# A three-helix minibinder on a STAS/SEC14 domain

The starting design is a 74-residue minibinder that lays three helices against a STAS/SEC14 domain-containing protein from a Verrucomicrobiota bacterium.

Target sequence: MEILPDIQFHEDLHLIVWKPRGILDEAAVNKILADLVRREATAAKPFNRFCDLSAVESFHLTFKYVFHLALHRRLSYAGREPVKSAFYVTHPEAAHIVKIHALLTDFSPLDVKMFEERKAAAKWLGVPVESLTMP

Starting design: NDDDEELDELLKERFKDDEEFEEFLDFALKDAKKRLKALAERAAKSKSPKQKISLKREIKFIKKVFKKLEKLAK

Co-folded model of the target and the binder:
């Protein structure tokens, strides 16, 4: 079984928790999305997501990439059950990226929301806040 | 304010250089046009009425984004 140190999978909660560290670039995002696609290929429904961006030291993501990614992701879920994607954000640069992503996925099954507190994200996801904490 | 004006403000905050903004707009317009073509083809081939409706909704959204980008590119 392949376990990435920055990912926790909660099958009982139907939830994936991701806490990247250091440099968040296109390769890191593409890698987690490929893993998510692989996991969802054998699952009955899409997983809800919690992305903790508080440990990222540098964002190497262009708006061209974010624009492309958001439109691609919303298409991937067209006609499917709704899925929640919560982003925990403590940096202004991350806030801009997540806001653009959320606006471009509006009115799609992929429901993207930004949170400044883990408790608020847990409430929205319907999970215990302890499930969102990564060591 | 509405969603269109919020997107405009976010884009303006990100791009302080007219050249960088024009390069983004050129990319974004080409990307949106390519997606509209792919969505139209996928909707035409779909055998699911529910999927056709969802794909047409996506096309409508992307057309709205495309028109917004065209206005900004003037």
């Amino acid at each position: 079984m392949e376990i990435l140190p920055d990912i926790q999978f909660h099958e009982d909660l139907h939830l994936i928790v991701w806490k990247p560290r250091g440099i968040l670039d296109e390769a890191a995002v593409n890698k987690i999305l490929a893993d998510l696609v692989r996991r969802e290929a054998t699952a009955a429904k899409p997983f809800n997501r919690f992305c903790d961006l508080s440990a990222v030291e540098s964002f190497h993501l262009t708006f061209k990439y974010v624009f492309h990614l958001a439109l691609h992701r919303r298409l991937s879920y067209a006609g499917r059950e709704p899925v929640k994607s919560a982003f925990y954000v403590t940096h202004p640069e991350a806030a801009h990226i997540v806001k653009i992503h959320a606006l471009l996925t509006d009115f799609s099954p992929l429901d993207v929301k930004m949170f400044e507190e883990r408790k608020a994200a847990a409430k929205w996801l319907g999970v215990p806040v302890e499930s969102l904490t990564m060591p | 304010n509405d969603d269109d004006e919020e997107l405009d403000e976010l884009l303006k905050e990100r791009f302080k250089d007219d050249e960088e903004f024009e390069e983004f707009l050129d990319f974004a317009l080409k990307d949106a046009k390519k997606r509209l073509k792919a969505l139209a083809e996928r909707a035409a081939k779909s055998k699911s009425p529910k999927q056709k409706i969802s794909l047409k909704r996506e096309i409508k959204f992307i057309k709205k984004v495309f028109k917004k980008l065209e206005k900004l590119a003037k």

Binder helix 1 runs past the target's Phe63, Lys99, Ile100 and Leu103. Helix 2 follows the target helix bearing Phe67, His68 and Leu75, and helix 3 adds nonpolar packing and a salt bridge from Glu58 to target Arg74. Residues belong to the binder unless marked as the target's.

Every structure and binding outcome here is computed, not measured. Each variant is compared with its parent, the best design up to that point.

## Helices 1 and 2 beside the target

What does glutamine in place of Leu11, in helix 1, do?

Prediction: The variant comes out behind and is dropped. Leu11 has no consistent target contact, yet with glutamine the binder cannot be placed reliably. Contacts do not explain this; leucine may help hold the binder's helices together.

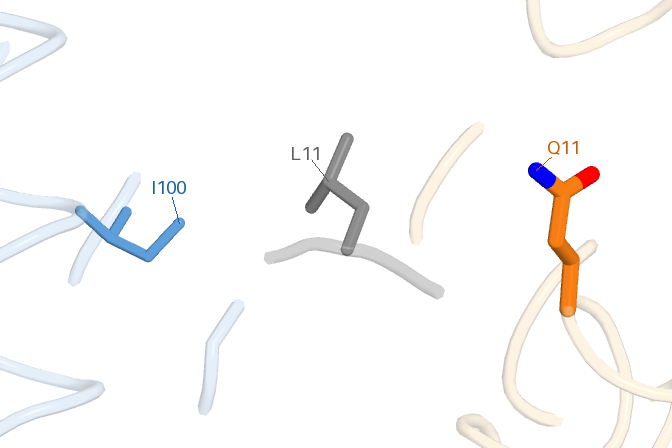
Glutamine in place of Leu11 is overlaid on the parent's pose near target Ile100, with the old side chain gray, the new one orange and the target blue. Each close-up shows one of several predicted models, with close polar atoms joined by dashes; some don't hold up in repeat predictions, and the text doesn't count them.

How does serine in place of Ala28, in helix 2, fare?

Prediction: It is computed to be favorable, and the variant becomes the parent. Alanine rests against target Phe67, whereas serine hydrogen-bonds to target His68, which Arg35 releases as it moves to target Leu75. Arg42 gains a hydrogen bond to the backbone of target Ala78. A small hydroxyl seems a suitable partner for the histidine ring.

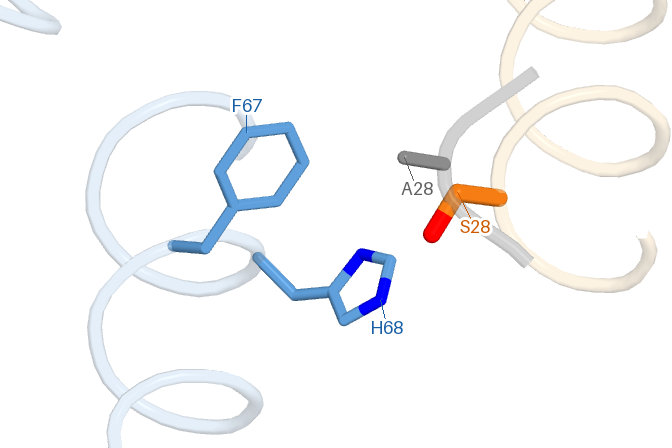
Serine in place of Ala28 is shown with target Phe67 and His68, the old binder overlaid on the new pose.

## Around target Arg74 and Asp106

What follows from proline in place of Ser54 and leucine in place of Phe61, both in helix 3?

Prediction: The pair falls far behind in the prediction and is discarded. In the parent, Ser54 hydrogen-bonds to the backbone of target Gly79, and Phe61 lies against target Arg74 and Leu104. The variant has no dependable pose. Proline may distort the helix and leucine offers less surface, but their effects cannot be separated.

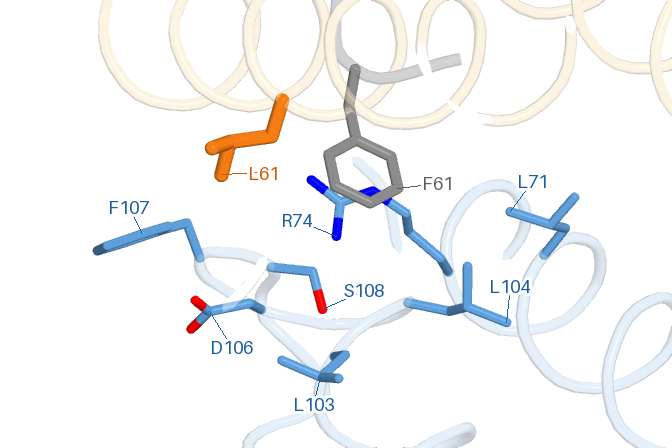
Leucine in place of Phe61 appears among target residues including Leu71, Arg74, Leu104 and Phe107.

What about glutamine in place of Asp3, in helix 1, with aspartate in place of Glu58, in helix 3?

Prediction: Computed affinity is about the same, so the parent stays. Glutamine removes a negative charge near target Asp106 but only grazes the surface. The shorter Asp58 keeps the salt bridge to target Arg74 while losing the packing against it. The changes may each matter little, or may cancel.

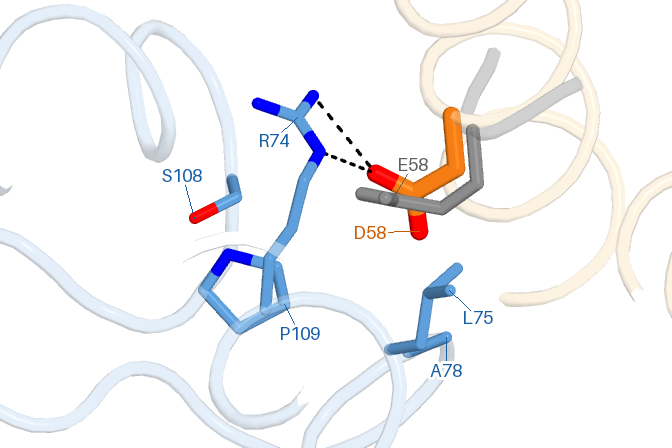
Aspartate in place of Glu58 is shown near target Arg74, Leu75 and Ala78.

How does arginine in place of Asp3 compare?

Prediction: It is predicted to strengthen binding and is carried forward. Arg3 forms a salt bridge with target Asp106 and a hydrogen bond to the backbone of target Ala102. Turning repulsion between two acids into attraction is the likely benefit.

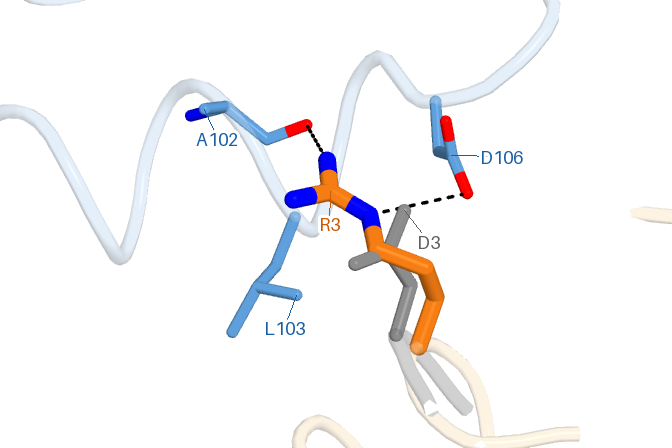
Arginine in place of Asp3 is shown with target Ala102, Leu103 and Asp106.

## Near target Phe63 and Phe67

Does isoleucine in place of Leu11 make a difference?

Prediction: Predicted affinity is lower, and leucine stays. In this parent Leu11 reaches target Phe67, while isoleucine only brushes target Phe63 and Phe67. Salt bridges from Asp18 and Glu20 to target Lys64 also disappear. With glutamine behind too, the position appears to need leucine's shape as well as its nonpolar character.

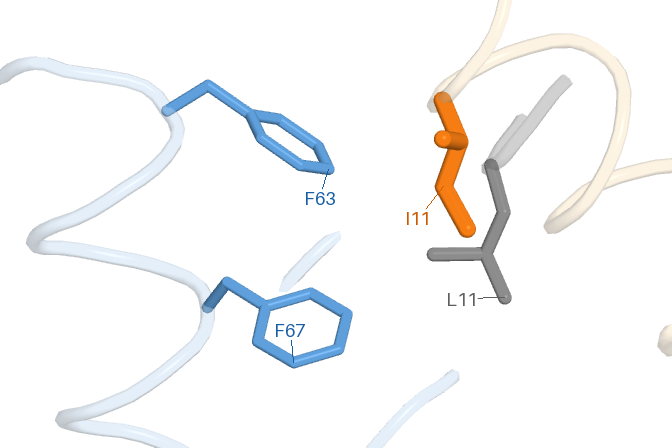
Isoleucine in place of Leu11 appears beside target Phe63 and Phe67.

What happens with alanine in place of Arg14, in helix 1, and isoleucine in place of Asp31, in helix 2?

Prediction: The variant comes out ahead, and both substitutions are kept. Alanine touches target Phe63 as arginine does, and Leu11 now joins it there, while Arg3 gains contact with target Leu103. Neither residue at position 31 holds a steady target contact. Less bulk at position 14 may let helix 1 settle, though either substitution could be responsible.

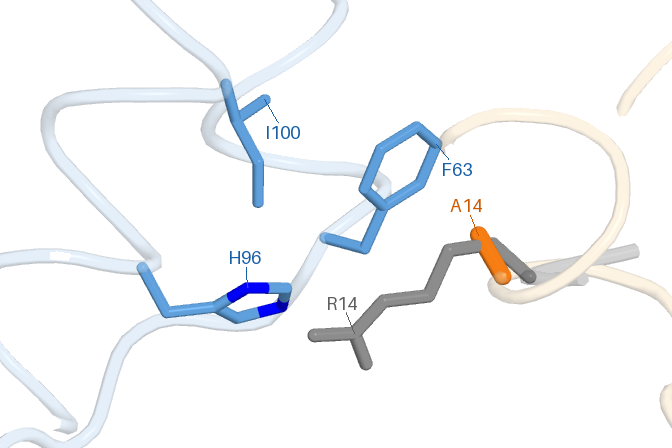
Alanine in place of Arg14 is shown with target Phe63, His96 and Ile100.

## Along the target helix, from Phe63 to Leu75

What is the effect of valine in place of Arg42, in helix 2, with tyrosine in place of Glu58?

Prediction: The pair is computed to be strongly unfavorable and is dropped. Valine loses the hydrogen bond to the backbone of target Ala78. Tyrosine lies against target Arg74 and Leu75 but makes no salt bridge. Either polar loss could contribute.

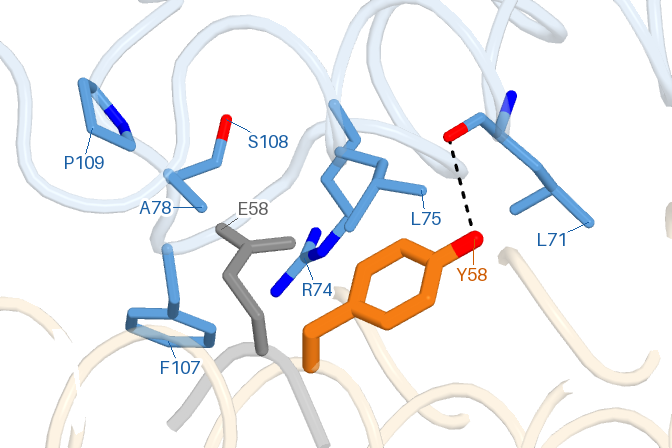
Tyrosine in place of Glu58 appears among target residues including Arg74, Leu75 and Ala78.

How does tyrosine in place of Phe15, in helix 1, fare?

Prediction: It is predicted to weaken binding, so phenylalanine remains. Phe15 sits against target Phe63 and Lys64; tyrosine keeps neither contact, and Leu11 also leaves target Phe63. The added hydroxyl may be hard to accommodate here.

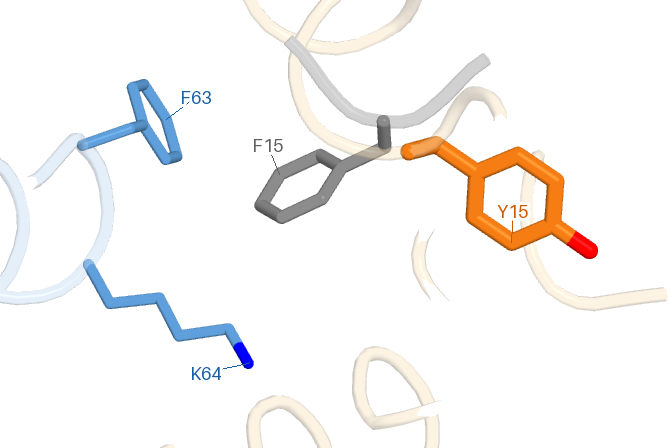
Tyrosine in place of Phe15 is shown with target Phe63 and Lys64.

What comes of asparagine in place of Glu6, in helix 1, with lysine in place of Arg35, in helix 2?

Prediction: The variant is roughly level with the parent, which is retained. Asparagine loses a salt bridge to target Lys99 but still touches target Leu103. Lysine loses a hydrogen bond to target His72 but still touches target Leu75. These two polar links therefore seem dispensable.

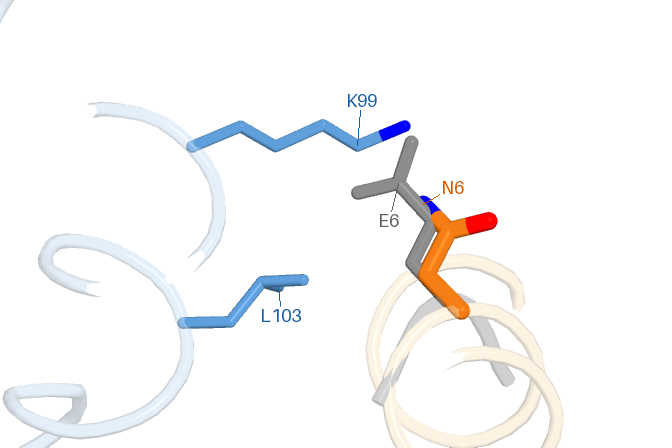
Asparagine in place of Glu6 is shown with target Lys99 and Leu103.

And leucine in place of both Arg35 and Glu58?

Prediction: Predicted affinity is much lower, and neither is kept. Leu35 meets target Leu71 and Leu75 but cannot hydrogen-bond to target His72, and Leu58 touches target Arg74 without pairing with its charge. Since the previous variant tolerates losing that hydrogen bond, the missing salt bridge is the likelier cause, though it is not isolated.

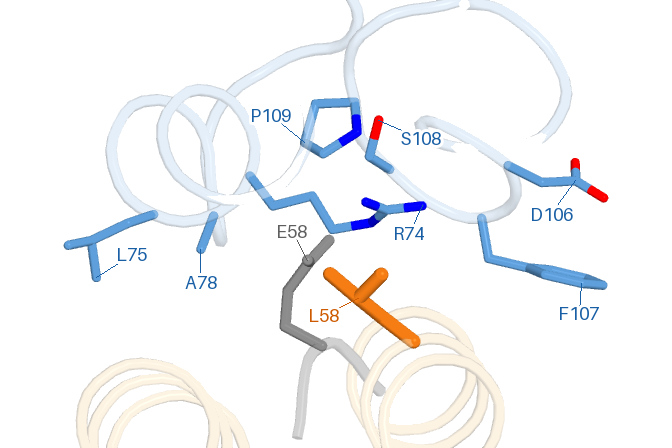
Leucine in place of Glu58 appears among target residues including Arg74, Leu75 and Ala78.

## Around target Phe63, Lys64 and His68

What does alanine in place of Phe24, in helix 2, do?

Prediction: It is predicted to weaken binding greatly and is discarded. The phenyl ring spans target Lys64, Phe67 and His68, whereas alanine scarcely reaches the lysine. Ser28 loses its hydrogen bond to target His68, and Asp18 its salt bridge to target Lys64. The ring probably both fills space and positions these polar partners.

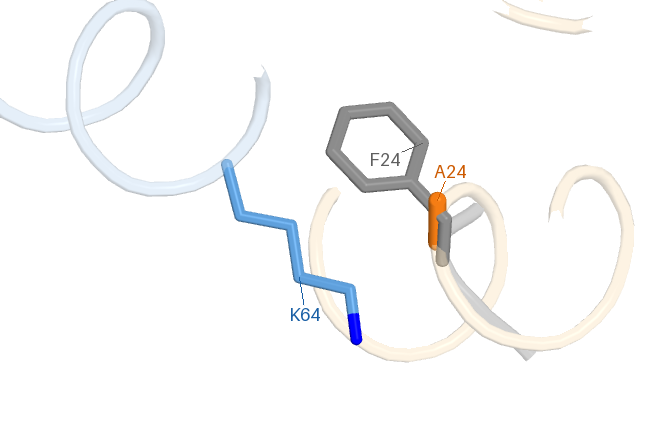
Alanine in place of Phe24 is shown with target Lys64, the old binder overlaid on the new pose.

How does isoleucine in place of Ala14 compare?

Prediction: It comes out behind, so alanine stays. Isoleucine still touches target Phe63, but Leu10 and Leu11 lose that ring, and Arg3 loses target Leu103. The branched side chain may prop helix 1 away from the surface.

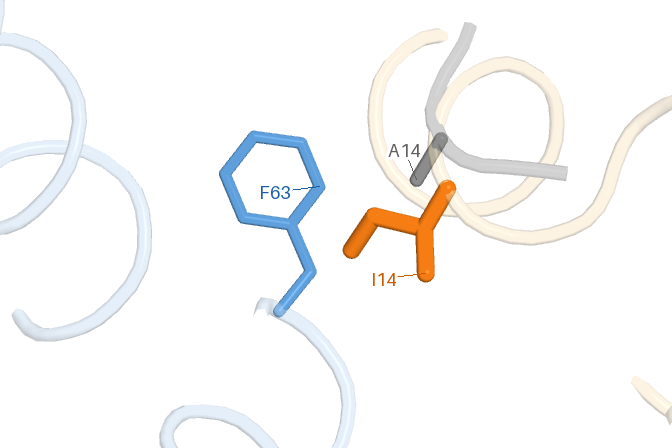
Isoleucine in place of Ala14 appears beside target Phe63.

What about alanine in place of Phe15?

Prediction: This is computed to be unfavorable and is not kept. Contacts from position 15 to target Phe63 and Lys64 vanish, as do those from Leu11 and Asp18 to the same pair. Taken with the tyrosine variant, this suggests a preference for a large, wholly nonpolar side chain.

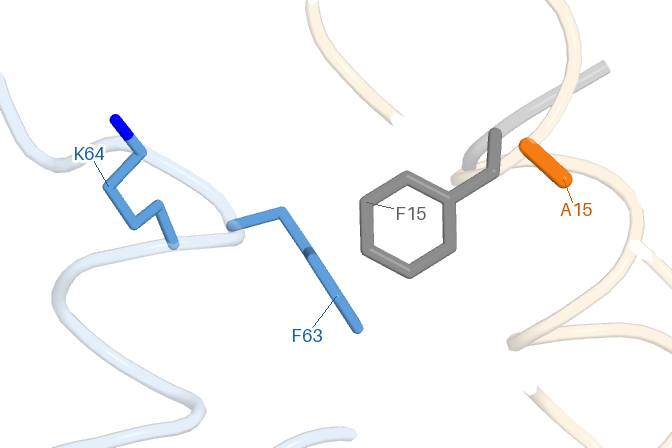
Alanine in place of Phe15 is shown with target Phe63 and Lys64.

## The binder's amino terminus

What happens with valine in place of Arg3?

Prediction: Predicted affinity is lower, and arginine remains. Arg3 lies against target Leu103 and pairs with target Asp106; valine only skims both. Its short, uncharged side chain cannot form the salt bridge, which probably accounts for the loss.

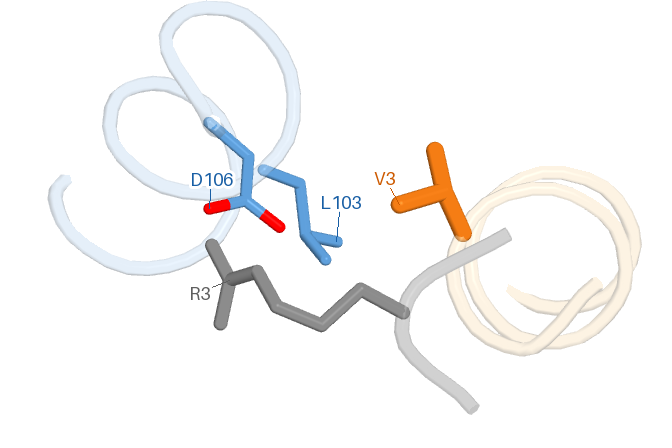
Valine in place of Arg3 is shown with target Leu103 and Asp106, the old binder overlaid on the new pose.

Does glycine in place of Asn1, just before helix 1, make a difference?

Prediction: Modelled binding is essentially unchanged, and the parent stays. Neither residue makes lasting contact with the target, as might be expected at a loose chain end.

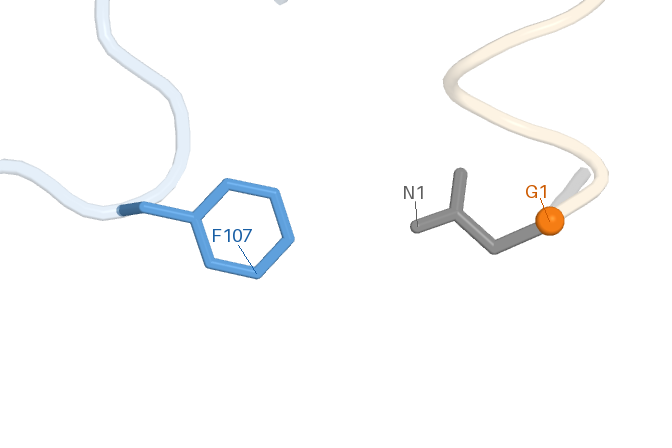
Glycine in place of Asn1 is shown with target Phe107.

## Helices 2 and 3 over target Phe67

What follows from tyrosine in place of Phe24 with isoleucine in place of Arg42?

Prediction: The pair comes out behind and is dropped. Tyrosine keeps contact with target Lys64 but loses target Phe67 and His68. Isoleucine cannot supply arginine's hydrogen bond to the backbone of target Ala78. Both losses are plausible causes.

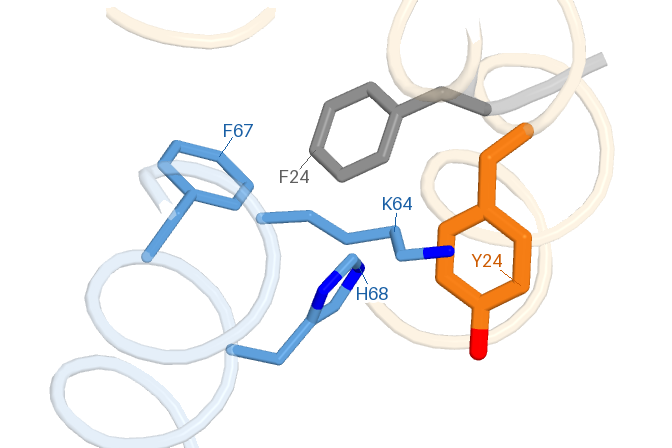
Tyrosine in place of Phe24 appears with target Lys64, Phe67 and His68.

What is the effect of glycine in place of Lys30, in helix 2, with leucine in place of Val65, in helix 3?

Prediction: Predicted affinity is higher, and both are kept. Position 30 has no steady target contact before or after. Leu65 retains valine's contact with target Phe67 and also reaches target Leu104. That longer reach is a plausible explanation, although neither substitution is tested alone.

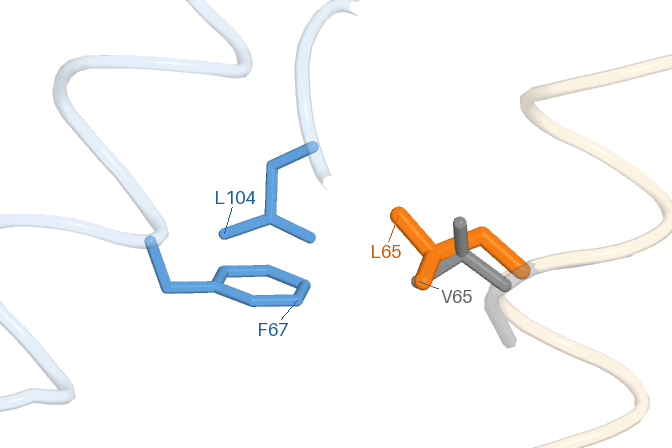
Leucine in place of Val65 is shown with target Phe67 and Leu104.

## The whole interface

The best design carries Arg3, Ala14, Ser28, Gly30, Ile31 and Leu65. It comes out far ahead of the start in the prediction, and its interface is modelled with confidence.

Final design: NDRDEELDELLKEAFKDDEEFEEFLDFSLGIAKKRLKALAERAAKSKSPKQKISLKREIKFIKKLFKKLEKLAK

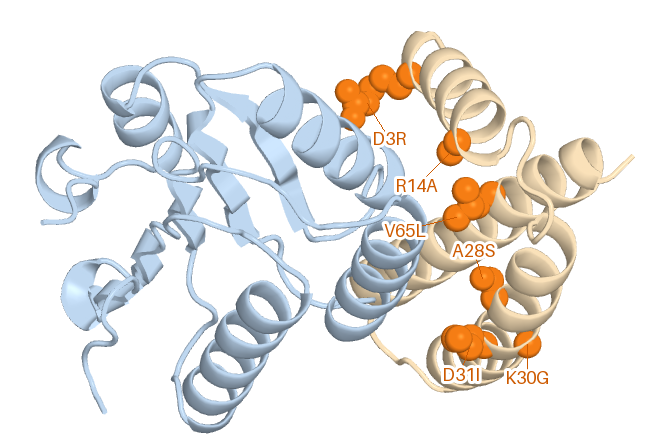
The final complex is shown with the target pale blue, the binder pale orange and side chains that differ from the start as orange spheres.

The predictions favor a closely fitted nonpolar center over target Phe63 and Phe67: phenylalanine at binder positions 15 and, above all, 24, leucine at 11, and a small residue at 14. Leucine at 65 and phenylalanine at 61 extend the packing to target Leu104, though their support comes from paired substitutions.

Around that center, they favor a positive charge at position 3 for target Asp106 and a small hydroxyl at 28 for target His68. Paired substitutions also point to an acid at 58 for target Arg74 and arginine at 42 for the backbone of target Ala78. Positions 1, 6 and 35 appear to tolerate some change.

The predictions discourage shrinking or hydroxylating the rings at 15 and 24, putting isoleucine at 11 or 14 or glutamine at 11, and trading the charges at 3, 42 and 58 for hydrophobic side chains. Proline within helix 3 is probably best avoided too.